Interviewer: The target is a bacterial nucleotidyltransferase domain-containing protein, possibly just one domain of it: MKAQLVETLLDAIPACRAIYRFGSWGTDMQRPDSDIDLAVLPLQPLDPVYRWELAQTLASQAGRDVDLVDLLRASTVLRMQVVAHGERLYCADETETEQFEDVVFSSYARLNEERREILADVRHRGNIYGR

The starting binder is a nanobody: QVQLQESGGGLVQAGGSLRLSCAASGYTVSDRANGWYRQAPGKEREFVAAIARSGETLYADSVKGRFTISRDNAKNTVYLQMNSLKPEDTAVYYCAAYDILRGGNIYWGQGTQVTVSS

In silico complex, binder last:
């Protein structure tokens, strides 16, 4: 099943750079009704309607719901979930994909530092005004 | 060669209705996803509605419940029925067809103006 879904994605997405599985499907934690969570790294962002139709094509092949994520449009948090906790199913160039993943890790680290600063500022500002 | 020709635009009062048509040639409308986008002056083109090859539909939140996309395979035409129109719906409306072989490349029509007056 994984191989069939990968083949469909590669046919539909010219110059696809990487494909990931994430979530519980395809792991020991899979439930019988688990959705299939797939992410792609295309050369350029996919049109949202095209991605939506492609997800329906994959769901028909798999006999269950498919979420298809375009990593060029995804949030930093979702990119990190895919890259750090997902599984690479296809990779056109290992070095390029590793560089993409390095950018995701550093962007997530920066996001976490910004969130800590915001939360610290809220606590500090609340203390000042609550005095 | 894919060609799309929109028609049915015009001036309509708020609360009114209008039906846009998109005559397609160079492909069969049931063999591709088709959609409608719109662009108001000074704004980016935005998604309105789409119909998949399967017949499933997708709508932008701003038009859900008011607009209906459909197709007529015999006429090779895609429609956008627009009800309960608001001044905010004023835009040039573009028909779109999706290239099934090239990662979602989009063929566009020339657009049809819809103007909704208060």
């Amino acid at each position: 099943m994984k191989a069939q879904l990968v083949e469909t994605l590669l046919d539909a997405i010219p110059a696809c750079r990487a494909i990931y599985r994430f979530g519980s499907w395809g792991t020991d934690m899979q439930r019988p009704d688990s959705d299939i969570d797939l992410a792609v790294l295309p050369l350029q962002p996919l049109d949202p309607v095209y991605r939506w139709e492609l997800a329906q094509t994959l769901a028909s092949q798999a006999g269950r719901d498919v979420d298809l994520v375009d990593l060029l449009r995804a949030s930093t948090v979702l990119r990190m979930q895919v890259v750090a906790h997902g599984e690479r199913l296809y990779c056109a160039d290992e070095t390029e994909t590793e560089q993409f993943e390095d950018v995701v890790f550093s962007s997530y680290a920066r996001l976490n530092e910004e969130r800590r600063e915001i939360l610290a500022d809220v606590r500090h500002r609340g203390n000042i005004y609550g005095r | 060669q894919v060609q799309l020709q929109e028609s049915g635009g015009g001036l309509v009062q708020a609360g009114g209705s209008l039906r846009l048509s998109c005559a397609a040639s160079g492909y069969t409308v049931s063999d591709r996803a088709n959609g409608w986008y719109r662009q108001a002056p000074g704004k980016e083109r935005e998604f309105v509605a789409a119909i998949a090859r399967s017949g499933e539909t997708l709508y932008a939140d701003s038009v859900k419940g008011r607009f209906t996309i459909s197709r007529d395979n015999a006429k090779n035409t895609v429609y956008l029925q627009m009800n309960s129109l608001k001044p905010e719906d004023t835009a040039v409306y573009y028909c779109a067809a999706y290239d099934i072989l090239r990662g979602g490349n989009i063929y566009w029509g020339q657009g049809t103006q819809v103007t909704v007056s208060s």

Where do they meet?

Designer: On a mostly helical surface, where the target's hydrophobic V49, Y50 and W52 lie among acidic D47 and E53 and polar Q56 and T57. The nanobody uses its binding loops, CDR1 to CDR3, plus framework residues Y37 and F47. Numbering is sequential along each chain, with no antibody scheme. All structures and outcomes here are model predictions, and experiments might disagree.

Interviewer: Binder S54, in CDR2, grazes target Q56. What does S54D do?

Designer: The candidate ranks lower than the parent sequence, meaning the best design so far, and is dropped. It has no reliable pose. Added negative charge may be unwelcome near an acidic surface, but that is an inference.

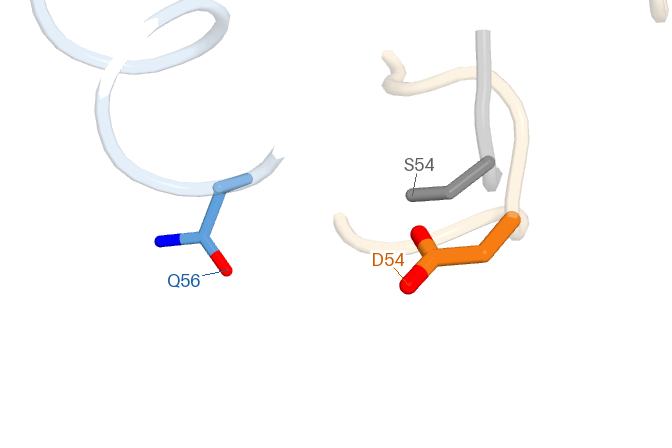
S54D beside target Q56, with the old side chain gray, the new one orange and the target blue. Here and below, any dashes link polar atoms that lie close in one sampled model; the text goes by what most predictions agree on, which may be fewer bonds.

Interviewer: Binder E56, also in CDR2, rests against target W52. How about E56I?

Designer: It ranks about level, so glutamate stays. Isoleucine only brushes target W52 and Q56, suggesting that a hydrophobic side chain finds little to use here.

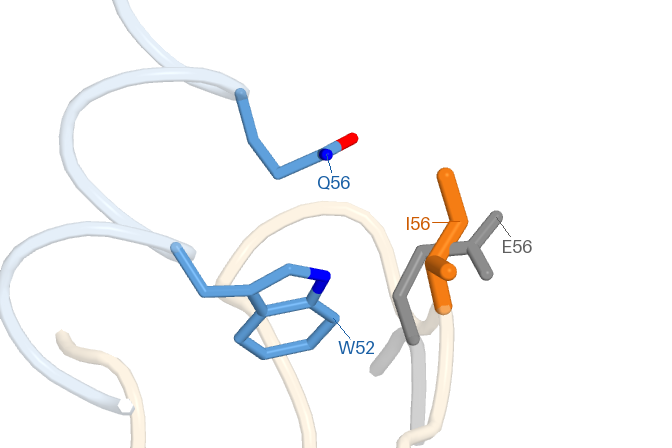
E56I with target W52 and Q56.

Interviewer: In CDR3, binder Y98 lies against target V49 and Y50. What happens with Y98I?

Designer: That ranks higher and is carried forward. Isoleucine keeps those contacts, and binder Y37 now meets target V49. The smaller side chain may let the framework settle closer to this hydrophobic patch.

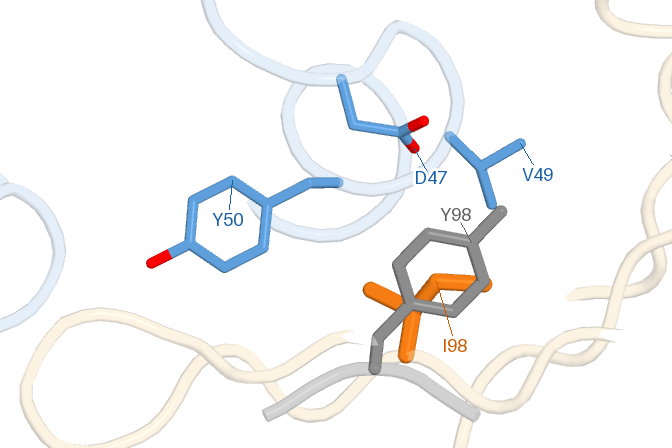
Y98I with target D47, V49 and Y50.

Interviewer: Its neighbor D99 hardly reaches target Y50. What about reversing the charge with D99R?

Designer: The candidate ranks higher and becomes the parent sequence. Arginine also only skims Y50, but elsewhere binder L101 meets target T57, binder I106 meets target Y50, and binder G103 gains a backbone hydrogen bond to target D11. The loop may sit differently, and losing a negative charge probably suits this acidic site.

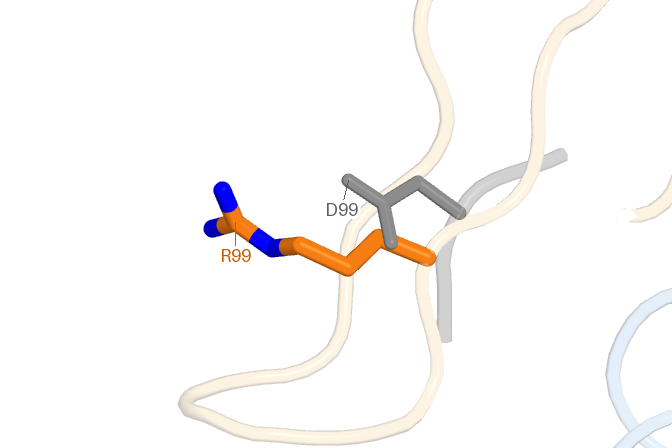
D99R, with no target residue near enough to draw.

Interviewer: Binder N34, in CDR1, has no consistent target contact. How does N34H fare?

Designer: It ranks higher, so histidine is kept. The new side chain merely grazes target V49, and the contacts don't explain the gain.

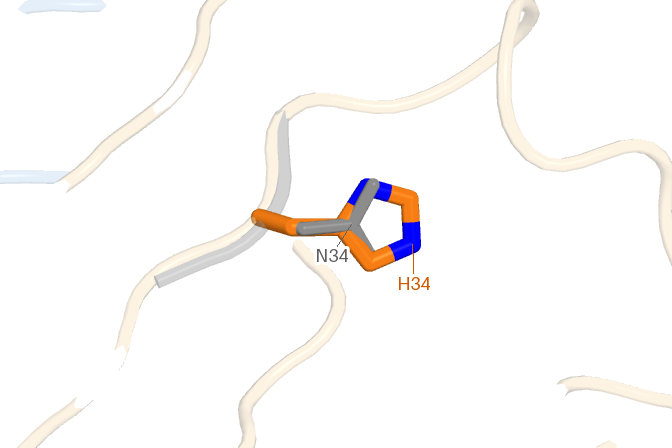
N34H, with no target residue within drawing range.

Interviewer: Binder E56 now hydrogen-bonds to target Q56 while resting on W52. And if E56D shortens it?

Designer: The ranking hardly moves, and the parent sequence stands. Aspartate stays against W52 without the hydrogen bond, so that bond seems to matter little here.

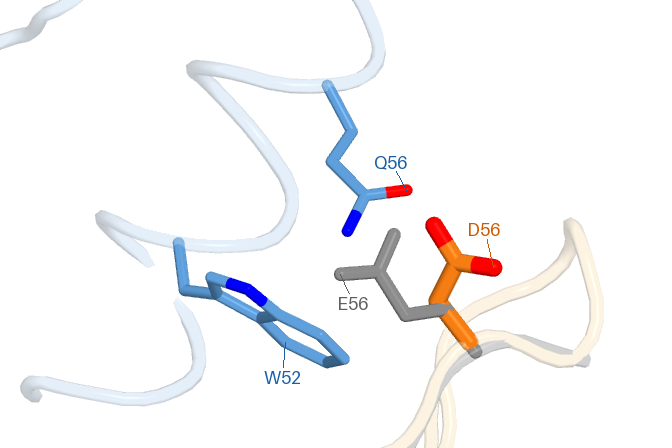
E56D with target W52 and Q56.

Interviewer: Take S54N, I98F, I100V and N105Y together. Binder S54 brushes target Q56. In CDR3, I98 contacts target V49, Y50 and E53, I100 sits against target Y50, E53, L54 and T57, and N105 skims target Y50.

Designer: Together they rank lower, and none is kept. Binder F98 contacts target D47, V49 and Y50, while the other mutated positions keep their partners. Binder R53 gains packing against target E53, and binder G104 a backbone-to-backbone hydrogen bond with target D11, but binder Y37 loses target V49. An aromatic ring at 98 may again hold the framework away, though no mutation is isolated.

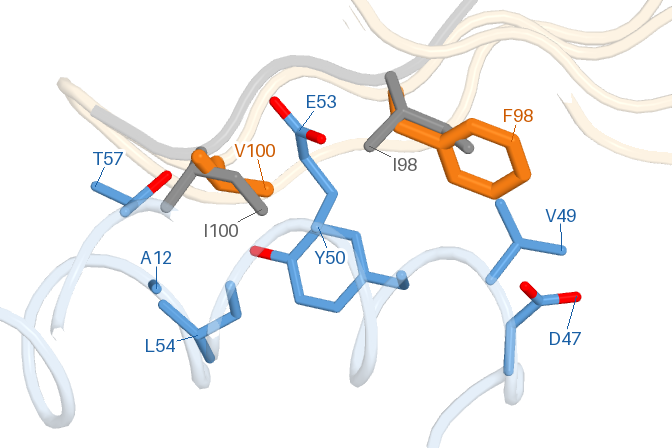
I100V and I98F with target residues including V49, Y50, L54 and T57.

Interviewer: Binder A33, in CDR1, sits against target E53. What comes of A33P?

Designer: A far lower ranking, so alanine stays. No dependable pose emerges. Proline restricts the backbone and removes its amide hydrogen, which could distort the loop where it meets the target.

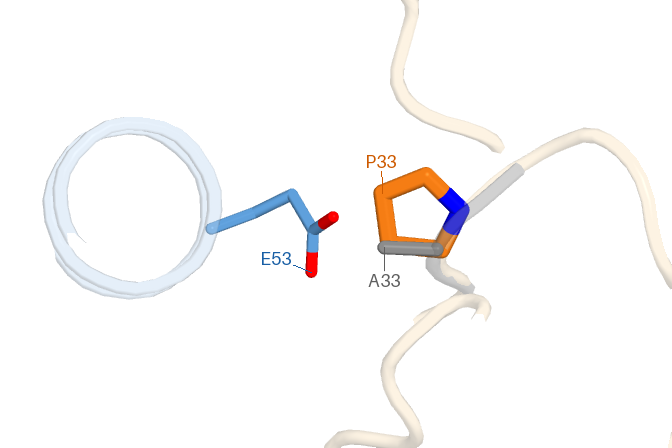
A33P with target E53.

Interviewer: Binder A52, in CDR2, touches target W52. What does A52S change?

Designer: The candidate ranks about the same and isn't adopted. Serine keeps the tryptophan contact, so there appears to be room for a hydroxyl, with no evident benefit by itself.

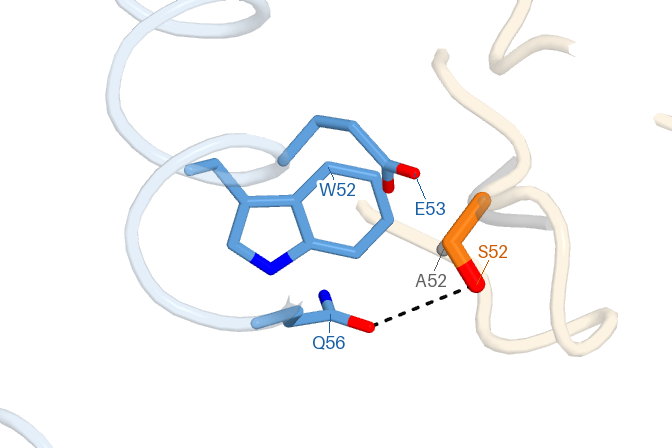
A52S with target W52, E53 and Q56.

Interviewer: Consider I51H, R53Y, R99N and G103D. In CDR2, binder I51 grazes target W52, while R53 forms a salt bridge with target E53 and a hydrogen bond to T57. In CDR3, R99 skims target Y50, and G103 has its backbone bond to target D11.

Designer: This combination ranks far lower and is discarded. It cannot be placed with confidence. Tyrosine cannot replace arginine's salt bridge, and an aspartate near target D11 could be repelled, but any of these mutations might contribute.

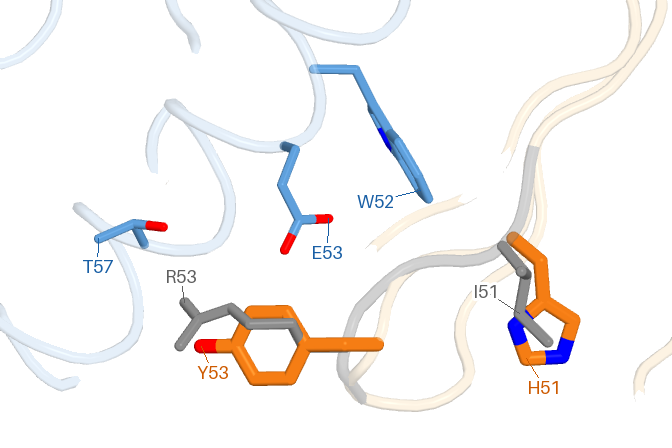
R53Y and I51H with target W52, E53 and T57.

Interviewer: Binder I100 nestles among target Y50, E53, L54 and T57. How does its isomer do, in I100L?

Designer: It ranks far lower, leaving the parent sequence unchanged. Leucine keeps the other partners but loses target T57, as does binder L101. The backbone hydrogen bonds that binder R102 and G103 had with target D11 go too, although G103 gains a backbone-to-backbone bond there. Isoleucine branches at the beta carbon, next to the backbone, and moving that branch outward may unsettle the loop.

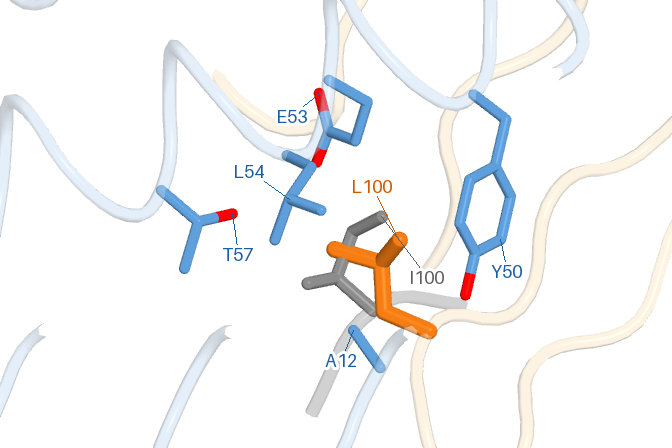
I100L with target A12, Y50, E53, L54 and T57.

Interviewer: What about A52S, E56D, I100V and R102N? Binder A52 and E56 both touch target W52, and E56 hydrogen-bonds to target Q56. I100 contacts target Y50, E53, L54 and T57, and R102, in CDR3, has that backbone bond to target D11.

Designer: The set ranks higher, and all four enter the parent sequence. Binder S52 and D56 each touch target W52 and hydrogen-bond to Q56. Valine, also beta-branched, keeps isoleucine's partners, and N102 keeps the bond to D11. The added hydrogen bonding may help, but A52S and E56D each made little difference alone, so no single mutation earns the credit.

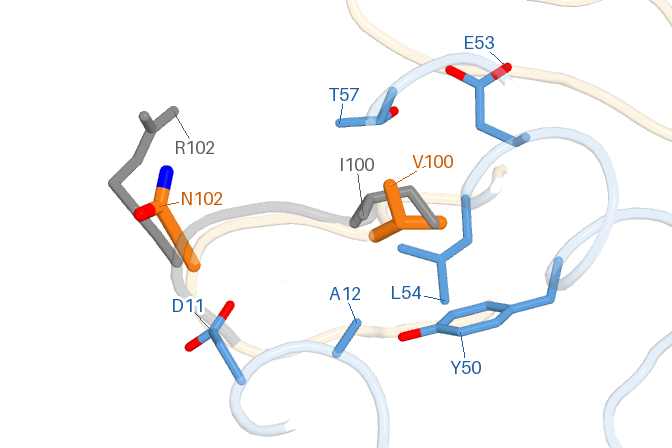
I100V and R102N with target residues including D11, Y50, L54 and T57.

Interviewer: Now I51T, S52E, R53K and R99F. Binder I51 and R99 lightly touch target W52 and Y50, respectively. Binder S52 contacts target W52 and bonds to Q56, while binder R53 pairs with target E53 and bonds to T57.

Designer: That candidate ranks far lower and is set aside, with no trustworthy pose. Glutamate may crowd a position that has held small residues, and lysine keeps arginine's charge without its hydrogen-bonding geometry. The individual effects can't be separated.

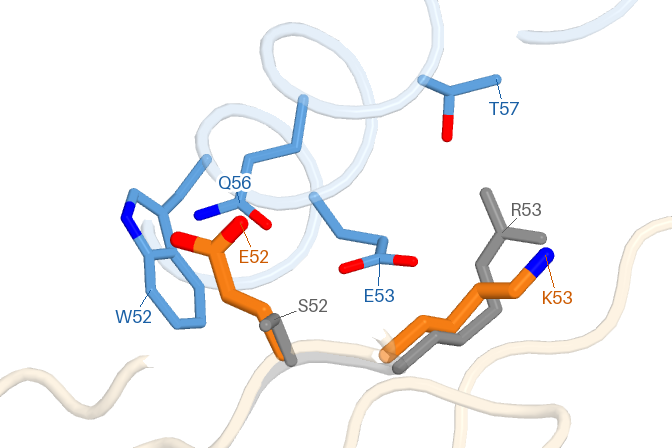
S52E and R53K laid onto the earlier design's pose, with target W52, E53, Q56 and T57.

Interviewer: Binder G104, in CDR3, makes glancing contact with target D11 and Y50. What follows from G104F?

Designer: It ranks lower, so glycine remains. Phenylalanine does lie against target P14 and Y50, so the contacts don't account for the drop. Perhaps the loop needs glycine's flexibility.

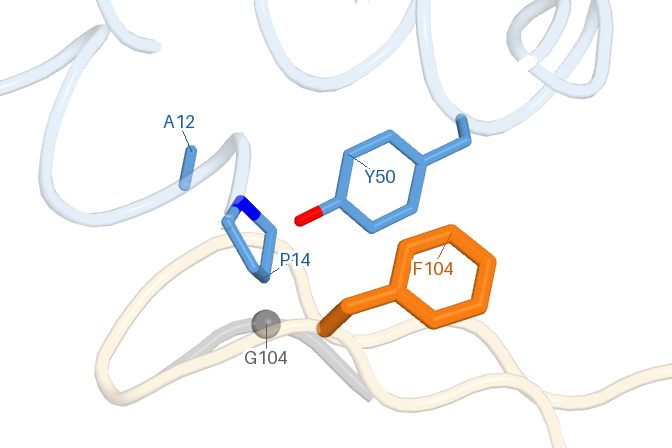
G104F with target A12, P14 and Y50.

Interviewer: Binder V100 sits against target Y50, E53, L54 and T57. Where does V100M rank?

Designer: Far lower, and valine stays. Methionine loses target T57. Binder S52 and R53 lose their hydrogen bonds to target Q56 and T57, and binder Y37 its packing against target D47, though binder G103 gains a backbone-to-backbone bond with target A12. As with leucine, a side chain without beta branching seems to fit poorly and disturb other contacts.

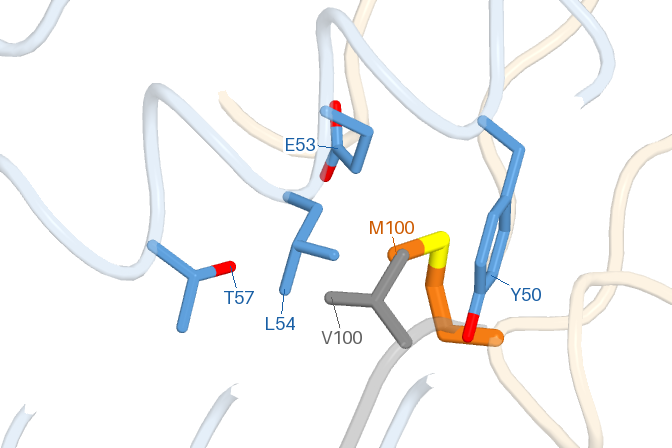
V100M with target Y50, E53, L54 and T57.

Interviewer: Binder L58, in CDR2, leans on target W52. What is the effect of L58W?

Designer: The mutation ranks far lower and is rejected. No convincing pose is predicted. Tryptophan may simply be too bulky for the space beside the target's own tryptophan.

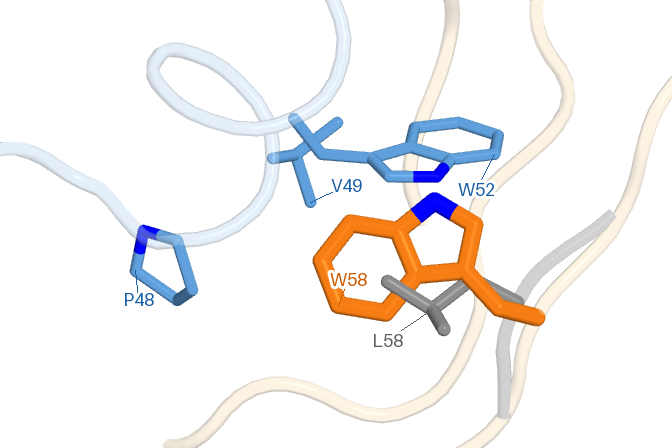
L58W laid onto the earlier design's pose, with target P48, V49 and W52.

Interviewer: Binder S52 touches target W52 and hydrogen-bonds to Q56. What if S52G removes its side chain?

Designer: The ranking is essentially unchanged, and serine is retained. Glycine only brushes target W52, E53 and Q56, which suggests that serine's hydrogen bond is dispensable.

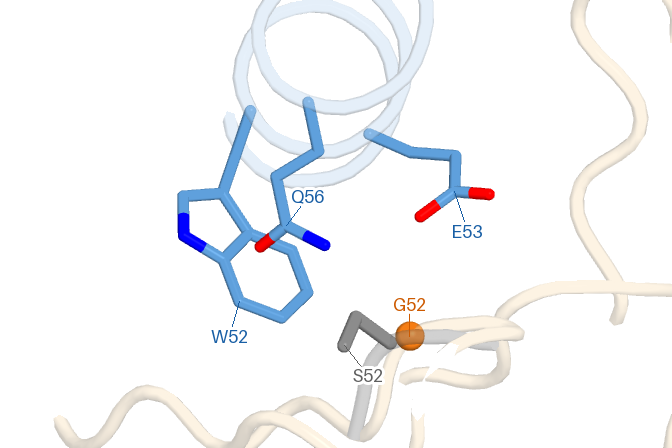
S52G with target W52, E53 and Q56.

Interviewer: Which design comes out best overall?

Designer: The one carrying N34H, A52S, E56D, Y98I, D99R, I100V and R102N. It ranks far higher than the start, and its interface is predicted with confidence: QVQLQESGGGLVQAGGSLRLSCAASGYTVSDRAHGWYRQAPGKEREFVAAISRSGDTLYADSVKGRFTISRDNAKNTVYLQMNSLKPEDTAVYYCAAIRVLNGGNIYWGQGTQVTVSS

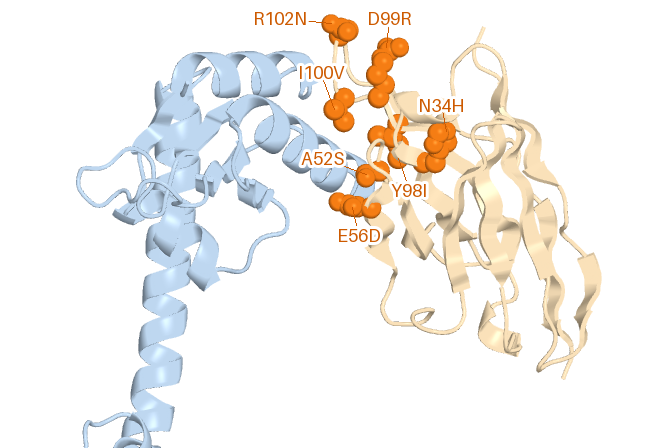
The final complex, with the target pale blue, the binder pale orange and side chains that differ from the start as orange spheres.

Interviewer: So what does this target want from a binder?

Designer: The predictions favor closely fitting hydrophobic side chains along its helical face. At binder 98, isoleucine does better than tyrosine against target V49 and Y50, with binder Y37, F47 and I106 around that patch. At binder 100, they favor beta-branched valine or isoleucine, which reach target T57 as well as Y50, E53 and L54. Target W52 is covered by binder A50 and L58, with a small residue at binder 52, while binder 56 is fairly tolerant.

Among polar contacts, the favored design keeps binder Y37 bonded to target D47, a CDR3 backbone bond to target D11, and binder R53 paired with target E53 and T57, although R53 is never mutated alone. Arginine at binder 99 and histidine at 34 are favored despite little direct contact.

The predictions argue against leucine or methionine at binder 100, proline at 33, tryptophan at 58 and, less sharply, aspartate at 54 and phenylalanine at 104. Side-chain shape appears to count for more here than added bulk.